Mutations in a minibinder designed against a GCN5-related N-acetyltransferase

The target is a GCN5-related N-acetyltransferase from Ligilactobacillus saerimneri.

Target sequence: MADLEQLQVVSVLTFFNSYKSDADVLDMAIYTQHELNLSHLKNELADEDNEFYLIEDLDEHVILAYTKLTRTPEFEGVRPQNSNELLEISRLYTTRGFAGHGLGKQLLQHAEKRAQELGIQELVLCAWKFNFGGLKFYKREGFVTVKEMDYPLGYELRPCPVMYKHL

Starting binder sequence: MRFRIKKKKLSEEDIDLKDIDPEEFVKRLVKQFLKLIRYFSGDDDDEERLKESALKFFKQAQKSVKNGDYSFTFELE

Predicted starting complex, target first:
């Protein structure tokens, strides 16, 4: 299976695993149809403002986690104070969540290193309000909540804290 | 543990890839999920419960696709 096809499948599986207890199946289905199909992923990869990073298990040759990093001059009203851009962690998903093998921390550390390489000093993201594990992880890693936004997931709007970290 | 961080770039091979039939995509999801089951389950006990729950969900999705119920999203077009 090509890396892009494996990325698509893992994106869908990690998304479902993250929301399986608390999200409507229809809303998850709509999101994955629109946001995680191959055509959309190719468009995202072709956009030079986006960068995708994968964690692979070298023994099994499988993708276990990924992040999408997006350079942007603004995120939900947050503007950079010390550079021209923010680095948005627009997706960060793992097969084990934020506990266990440290895959989330490895991706976040990589995002911080990448921000430094780009001359970017500020990271932003949003996370679902009831993703308590994710919010706890980002707070532990030095993010602070600066506002809340509504994020569309299928037919519903989900409250999502906007979180920010100055490097 | 042998993990690697890799940047994914859009390759020449990727450009020609197309979304597959939704029913076939569901089969691909199930196959990959089972291959990854130990990475999705925490400790032990949850692996079988997680497997059963996921297979039930994917079976329902597959049935909906066959019946033309487009409210279910394995219509990855």
């Amino acid at each position: 299976m090509a890396d892009l096809e494996q990325l698509q499948v893992v994106s869908v599986l990690t998304f479902f695993n993250s929301y399986k207890s608390d999200a409507d199946v229809l809303d998850m289905a709509i999101y994955t149809q629109h946001e995680l199909n191959l055509s959309h992923l190719k468009n995202e990869l072709a956009d030079e403002d986006n960068e995708f990073y994968l964690i692979e298990d070298l023994d099994e040759h499988v993708i276990l986690a990924y992040t999408k990093l997006t350079r942007t001059p603004e995120f939900e009203g947050v503007r950079p104070q010390n550079s021209n851009e923010l680095l948005e962690i627009s997706r960060l998903y793992t097969t084990r969540g934020f506990a266990g093998h440290g895959l989330g921390k490895q991706l976040l550390q990589h995002a911080e290193k990448r921000a430094q390489e780009l001359g970017i000093q500020e990271l932003v993201l949003c996370a679902w309000k009831f993703n308590f594990g994710g919010l706890k992880f980002y707070k532990r890693e030095g993010f602070v909540t600066v506002k809340e936004m509504d994020y569309p997931l299928g037919y519903e709007l989900r409250p999502c804290p906007v979180m920010y970290k100055h490097l | 543990m042998r993990f690697r961080i890799k940047k994914k770039k859009l390759s020449e091979e990727d450009i020609d890839l197309k979304d597959i039939d939704p029913e076939e995509f569901v089969k691909r999801l199930v196959k990959q999920f089972l291959k990854l089951i130990r990475y999705f389950s925490g400790d032990d006990d949850d692996e079988e419960r997680l497997k059963e729950s996921a297979l039930k969900f994917f079976k329902q999705a597959q049935k909906s696709v066959k019946n033309g119920d487009y409210s279910f999203t394995f219509e990855l077009e």

All structures and effects on binding described here are computed predictions, not experimental measurements.

1. The first trial combines R4H and K8L. Binder Arg4, in the first strand, forms a salt bridge with target Glu56, while binder Lys8, just beyond it, lies against target Asp3, Leu4, Leu45 and Leu54. The variant is expected to be a weaker binder than its parent, the starting design. Both positions keep their backbone hydrogen bonds, but histidine loses the salt bridge, and leucine trades target Leu4 and Leu45 for Leu7 and Phe52. The lost charge pair may contribute.

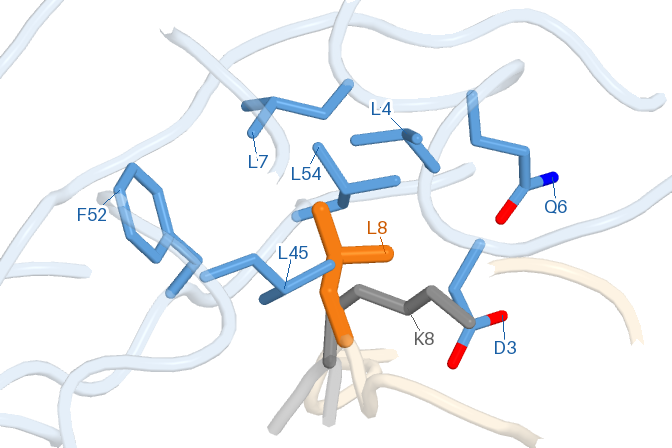
K8L near target Asp3, Leu7, Phe52 and Leu54, with the old side chain gray, the new one orange and target residues blue. Dashes in these pictures mark polar contacts in a single prediction; the text follows the consensus of the predictions, so the two can differ.

2. D14E lengthens a binder loop residue that touches target Leu4, and L29Q replaces a first-helix leucine resting on target Val9, Val12 and Leu13. A weaker binder is expected. The pose shifts, and binder Glu14 hydrogen-bonds to the backbone of target Leu4. Binder Gln29 bonds to target Gln8 but leaves Val12 and Leu13, so a polar group may be a poor exchange for this hydrophobic contact.

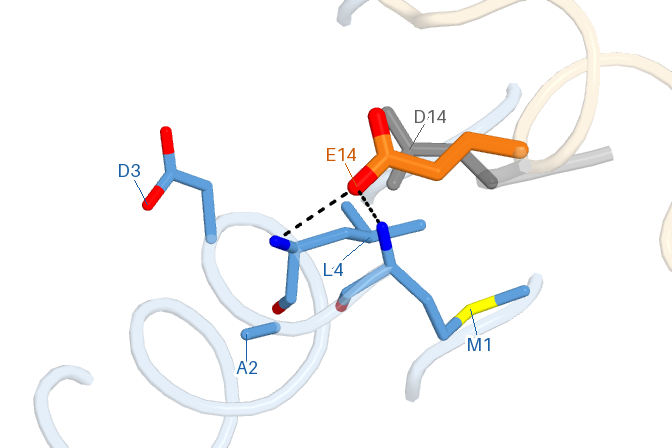
D14E beside target Met1, Asp3 and Leu4.

3. D14E is now paired with K7E. Binder Lys7 touches target Tyr53 and forms a salt bridge with Glu51, but also lies near the target's positive Arg114. The pair is expected to bind about as well as the parent and is not kept. Binder Glu7 exchanges one like-charged neighbour for another, target Glu51, while binder Glu14 bonds to the backbone of target Asp3 and Leu4. The effects may be small or may cancel.

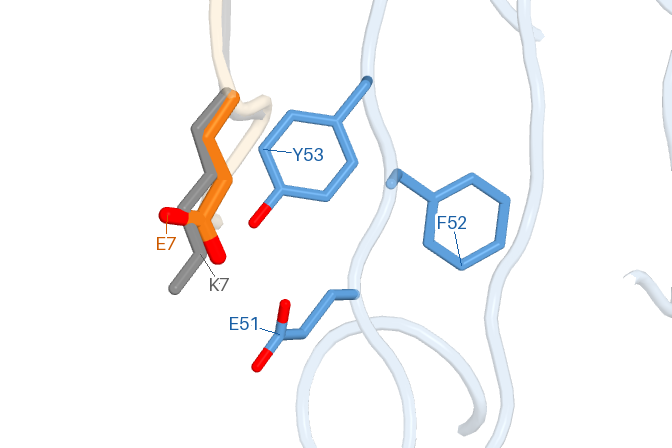
K7E beside target Glu51 and Tyr53.

4. L36Y enlarges a first-helix residue that touches target Val62, and E75M alters a loop position with no steady target contact. Expected binding is essentially unchanged, so the parent stays. In a shifted pose, binder Tyr36 reaches target Val10, Leu13 and Thr95 and bonds to the Ile63 backbone, while binder Met75 remains out of contact. A ring seems tolerable here, although its added contacts bring no evident gain.

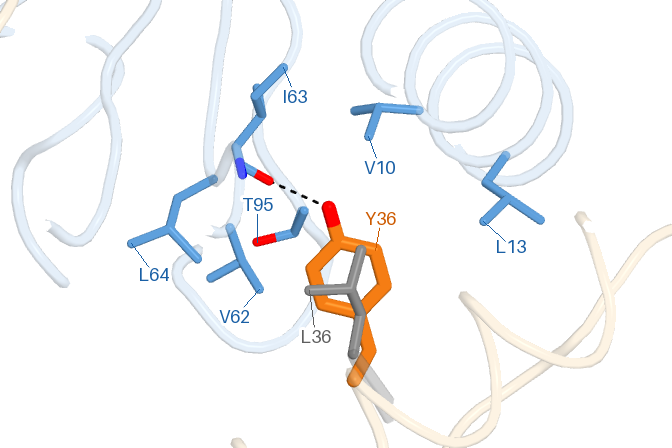
L36Y among target Val10, Leu13, Ile63 and Thr95.

5. S53F and F57Y both lie in the binder's second helix, where Ser53 has no steady target contact and Phe57 meets target Phe16 and Val25. This design is expected to be a stronger binder and becomes the parent. The pose shifts, and binder Phe53 takes over target Phe16 and Val25 while also reaching Val12, Met28 and Ala29. Binder Tyr57 now lies against target Val12, Ala29, Thr32 and Gln33 and hydrogen-bonds to Gln8. Together the rings cover more of a largely hydrophobic surface, which probably explains the gain.

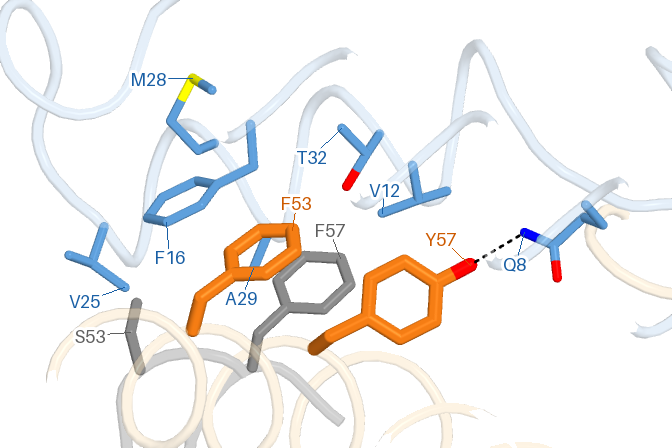
S53F and F57Y near target Gln8, Val12, Phe16, Val25 and Thr32, with the old binder laid onto the new pose.

6. I5V shortens a strand residue touching target Tyr53, Ile55, Gln106 and His110. Y39W enlarges a first-helix residue that contacts target Val62, Leu64 and Phe98 and shares a backbone hydrogen bond with Gly97. Together they are expected to give a weaker binder. Valine retains only target Tyr53 and His110, and tryptophan touches Leu64 and Thr95 without the backbone bond. One side chain may be too short and the other too bulky.

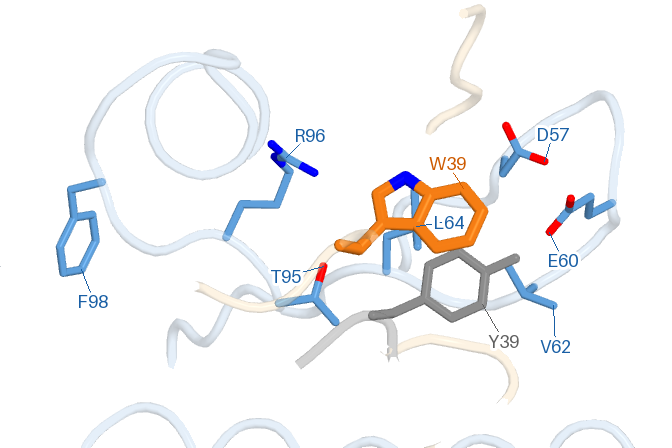
Y39W near target Val62, Leu64, Thr95 and Phe98.

7. K6R changes a strand lysine that forms a salt bridge with target Asp3, and L17S shrinks a loop leucine lying against target Leu4, Glu5 and Leu38. The result is expected to be a much weaker binder. Arginine keeps the salt bridge and adds one to target Glu56. Serine touches target Met1 and bonds to Lys42 but gives up the leucine's contacts, making lost hydrophobic packing a plausible cause.

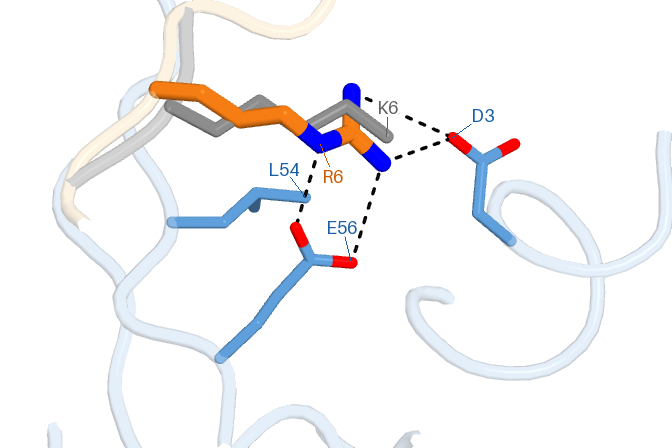
K6R with target Asp3, Leu54 and Glu56.

8. The mutations here are R2L and L36F. Binder Arg2 rests on target Leu58, and binder Leu36 now touches target Gln6, Val9 and Leu13. Relative to the parent, a weaker binder is expected. Leucine at position 2 retains only the backbone bond to target Leu58. Phenylalanine exchanges target Leu13 for Val10 and Val62, and binder Tyr57 loses its bond to target Gln8. The ring may disturb neighbouring contacts, but either mutation could be responsible.

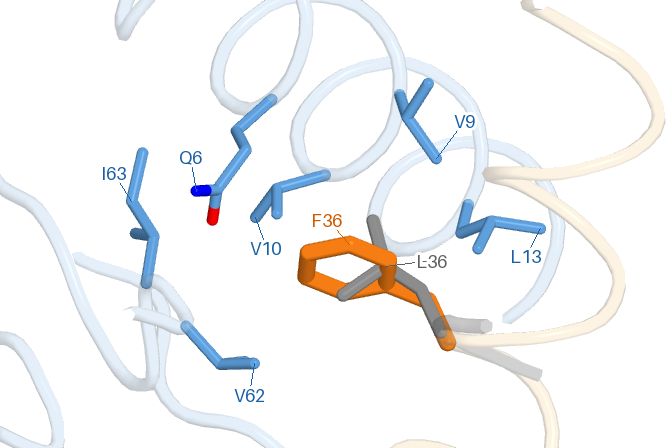
L36F among target Gln6, Val9, Val10 and Val62.

9. I5L alters the branching of the strand residue beside target Tyr53, Ile55, Gln106 and His110. Y57R replaces the ring that meets target Val12, Ala29, Thr32 and Gln33 and bonds to Gln8. This variant is expected to be a far weaker binder. Leucine keeps most of the isoleucine's contacts, whereas in the shifted pose arginine merely grazes target Asp27. The missing aromatic contacts are the likelier cause.

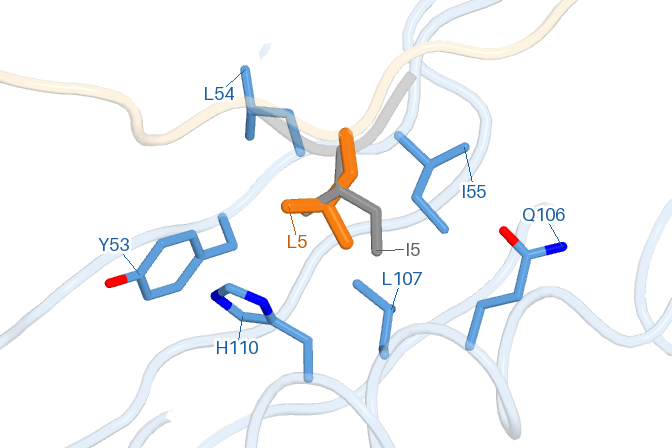
I5L near target Tyr53, Ile55, Gln106 and His110.

10. D14E returns alongside A61Q. Binder Asp14 touches target Leu4 and bonds to its backbone, while Ala61, in the second helix, bonds through its own backbone to target Gln33. The combination is expected to be a stronger binder and becomes the parent. Binder Glu14 extends its hydrogen bonding to the backbone of target Met1, and binder Gln61 bonds to target Gln8 and Gln33 and touches Asn37. Both longer side chains seem to reach additional polar partners, although neither mutation is tested alone.

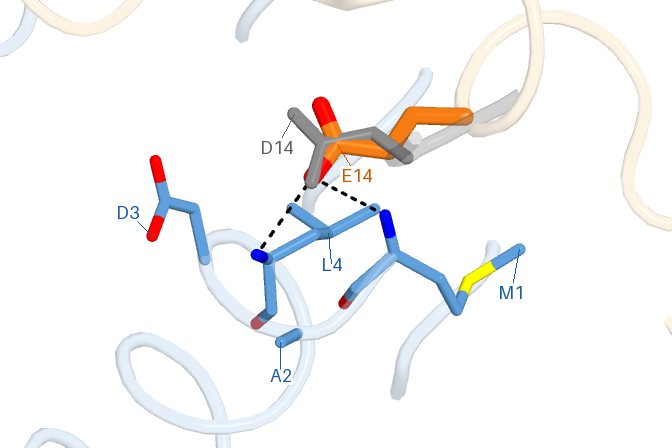
D14E with target Met1, Ala2, Asp3 and Leu4.

11. R2E reverses the charge of an arginine that touches target Leu58 and, in this parent, forms a salt bridge with Asp59. G42L replaces a loop glycine in marginal contact with target Arg96. A much weaker binder is expected from the pair. Glutamate keeps target Leu58 but loses the salt bridge, and leucine only brushes target Asn17. An acid probably suits this acidic target loop poorly, and the binder's own loop may need glycine's flexibility.

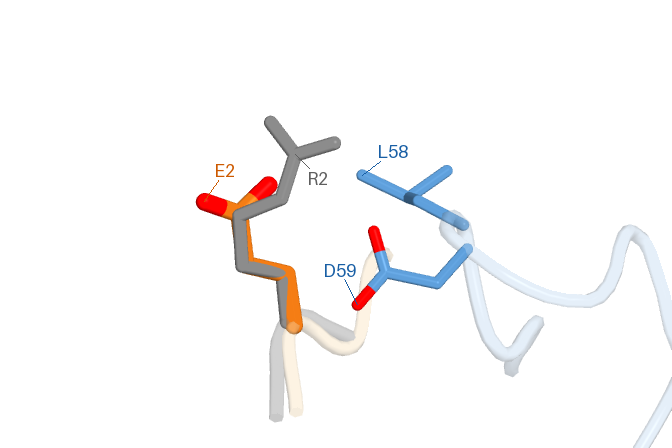
R2E beside target Leu58 and Asp59.

12. L29Q is combined with L76I. Binder Leu29 now lies against target Glu5 and Val9, whereas Leu76 has no steady target contact. The design is expected to be a far weaker binder. Glutamine again bonds to target Gln8 but loses the leucine's packing, and isoleucine stays out of contact. The agreement with trial 2 suggests that position 29 needs a nonpolar side chain, though L76I could affect the binder's fold.

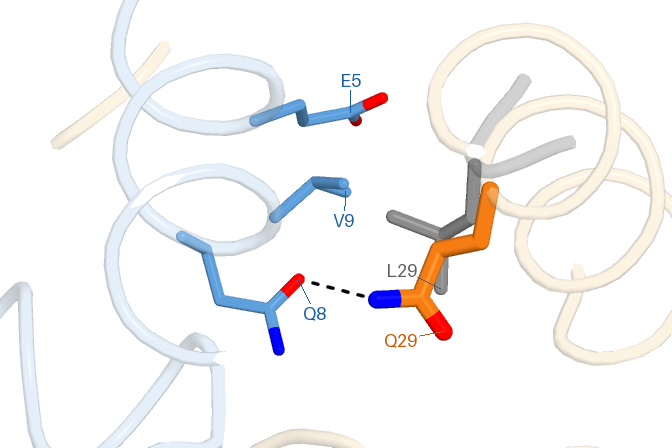
L29Q near target Glu5, Gln8 and Val9.

13. L36E puts a charge where leucine touches target Gln6, Val9, Val10, Leu13 and Val62. F40M removes a ring that meets target Leu13, Thr14, Asn17 and Thr95. These mutations are expected to make a much weaker binder. Glutamate retains only target Val10, whereas methionine loses just Thr14. Placing a carboxylate among hydrophobic side chains is probably the larger cost.

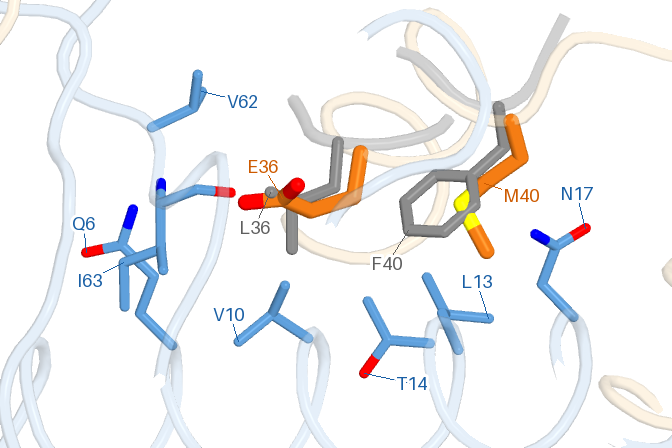
L36E and F40M near target Val10, Leu13, Asn17 and Val62.

14. K7P replaces the strand lysine paired with target Glu51. Y57K replaces the tyrosine that touches target Val12, Thr32 and Gln33 and bonds to Gln8 and the Leu36 backbone. Here a far weaker binder is expected. The pose shifts, proline keeps only target Tyr53, and the new lysine finds no steady partner. As in trial 9, a flexible positive side chain seems unable to replace the ring, and proline may also distort the strand.

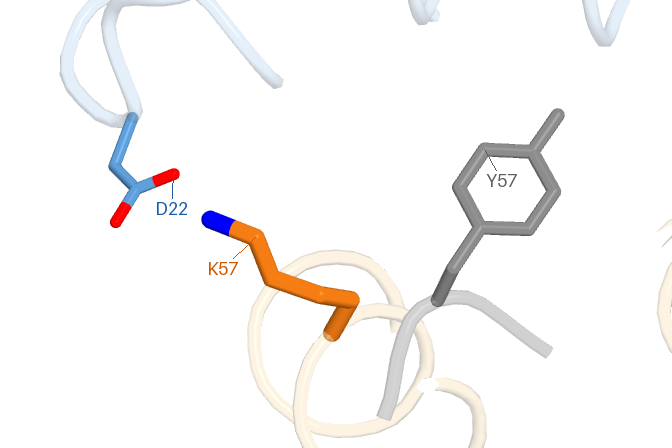
Y57K and target Asp22, with the old binder laid onto the new pose.

15. R2E and L36E are applied together, replacing the arginine paired with target Asp59 and the leucine among target Val9, Val10, Leu13 and Val62. The variant is expected to be a much weaker binder. Binder Glu2 has no steady contact, and binder Arg4 loses its bonds to target Glu56, suggesting that this end of the strand loosens. Binder Glu36 keeps most of the leucine's neighbours and bonds to the backbone of target Ile63, so any penalty there may come from burying its charge.

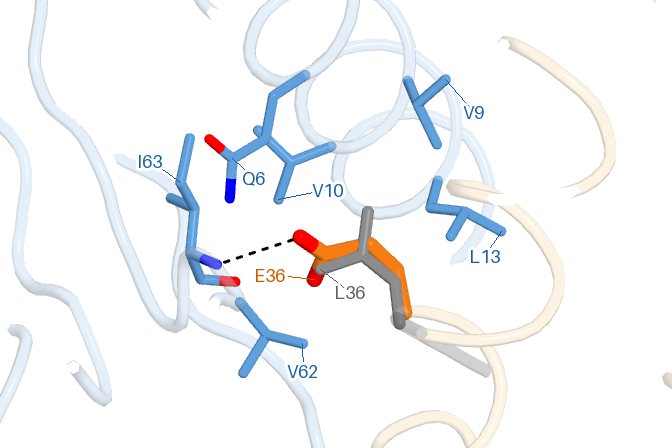
L36E among target Val9, Val10, Leu13, Val62 and Ile63.

16. K6R is paired with the reversion E14D. Binder Lys6 forms salt bridges with target Asp3 and Glu56, and binder Glu14 bonds to the backbone of target Met1 and Leu4. The expected result is a weaker binder, so the parent is retained. Arginine preserves both salt bridges, while aspartate touches only target Leu4 and loses the hydrogen bonds. This suggests that glutamate's reach helps in this parent, although a cost from K6R cannot be excluded.

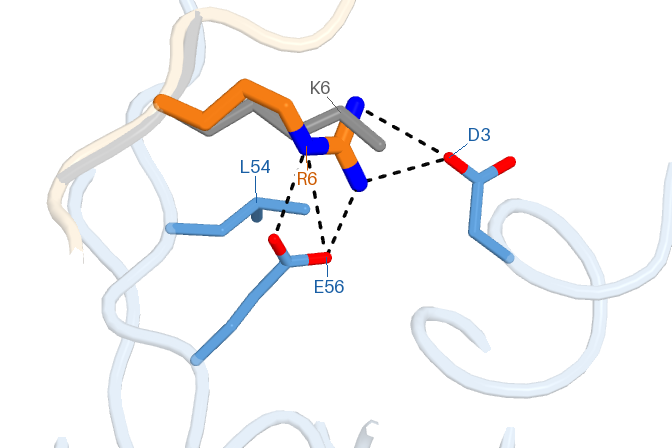
K6R beside target Asp3, Leu54 and Glu56.

The best design is that of trial 10, carrying D14E, S53F, F57Y and A61Q. It has a confidently modelled interface and is expected to be a much stronger binder than the starting design.

Final binder sequence: MRFRIKKKKLSEEEIDLKDIDPEEFVKRLVKQFLKLIRYFSGDDDDEERLKEFALKYFKQQQKSVKNGDYSFTFELE

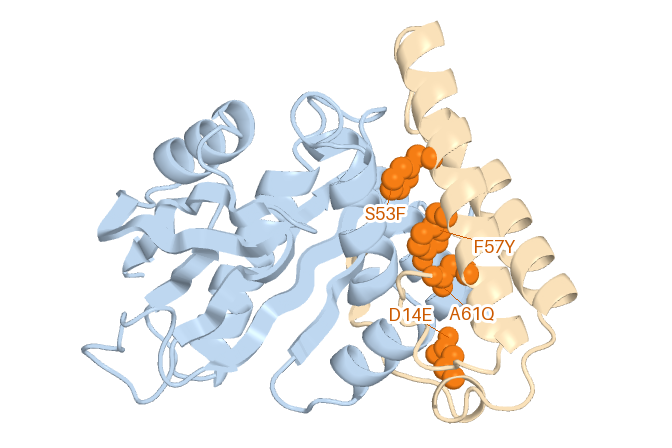
The final complex, with the target pale blue, the binder pale orange and side chains that differ from the start as orange spheres.

The predictions favor a binder that pairs a strand with the target's backbone between Phe52 and Leu58 and lays two helices over its hydrophobic helical surface. Along the strand, they favor positive side chains at binder positions 2, 4 and 6, facing target Asp59, Glu56 and Asp3, with Phe3 and Ile5 against target Ile55. In the following loop, glutamate at position 14 reaches the target's amino-terminal backbone, and leucine appears preferable to serine at position 17.

In the first helix and just beyond it, the predictions favor leucines at binder positions 29 and 36 beside target Val9, and retention of Tyr39 and Phe40 near target Thr95. In the second helix, they favor phenylalanine at position 53 over target Val12, Phe16 and Val25, with tyrosine at 57 and glutamine at 61 bonding to target Gln8 and Gln33. They weigh against an acid at position 2 or 36, glutamine at 29 and a positive side chain at 57. Because every trial changes two residues, these preferences are inferences, best supported where a pattern recurs with different partner mutations.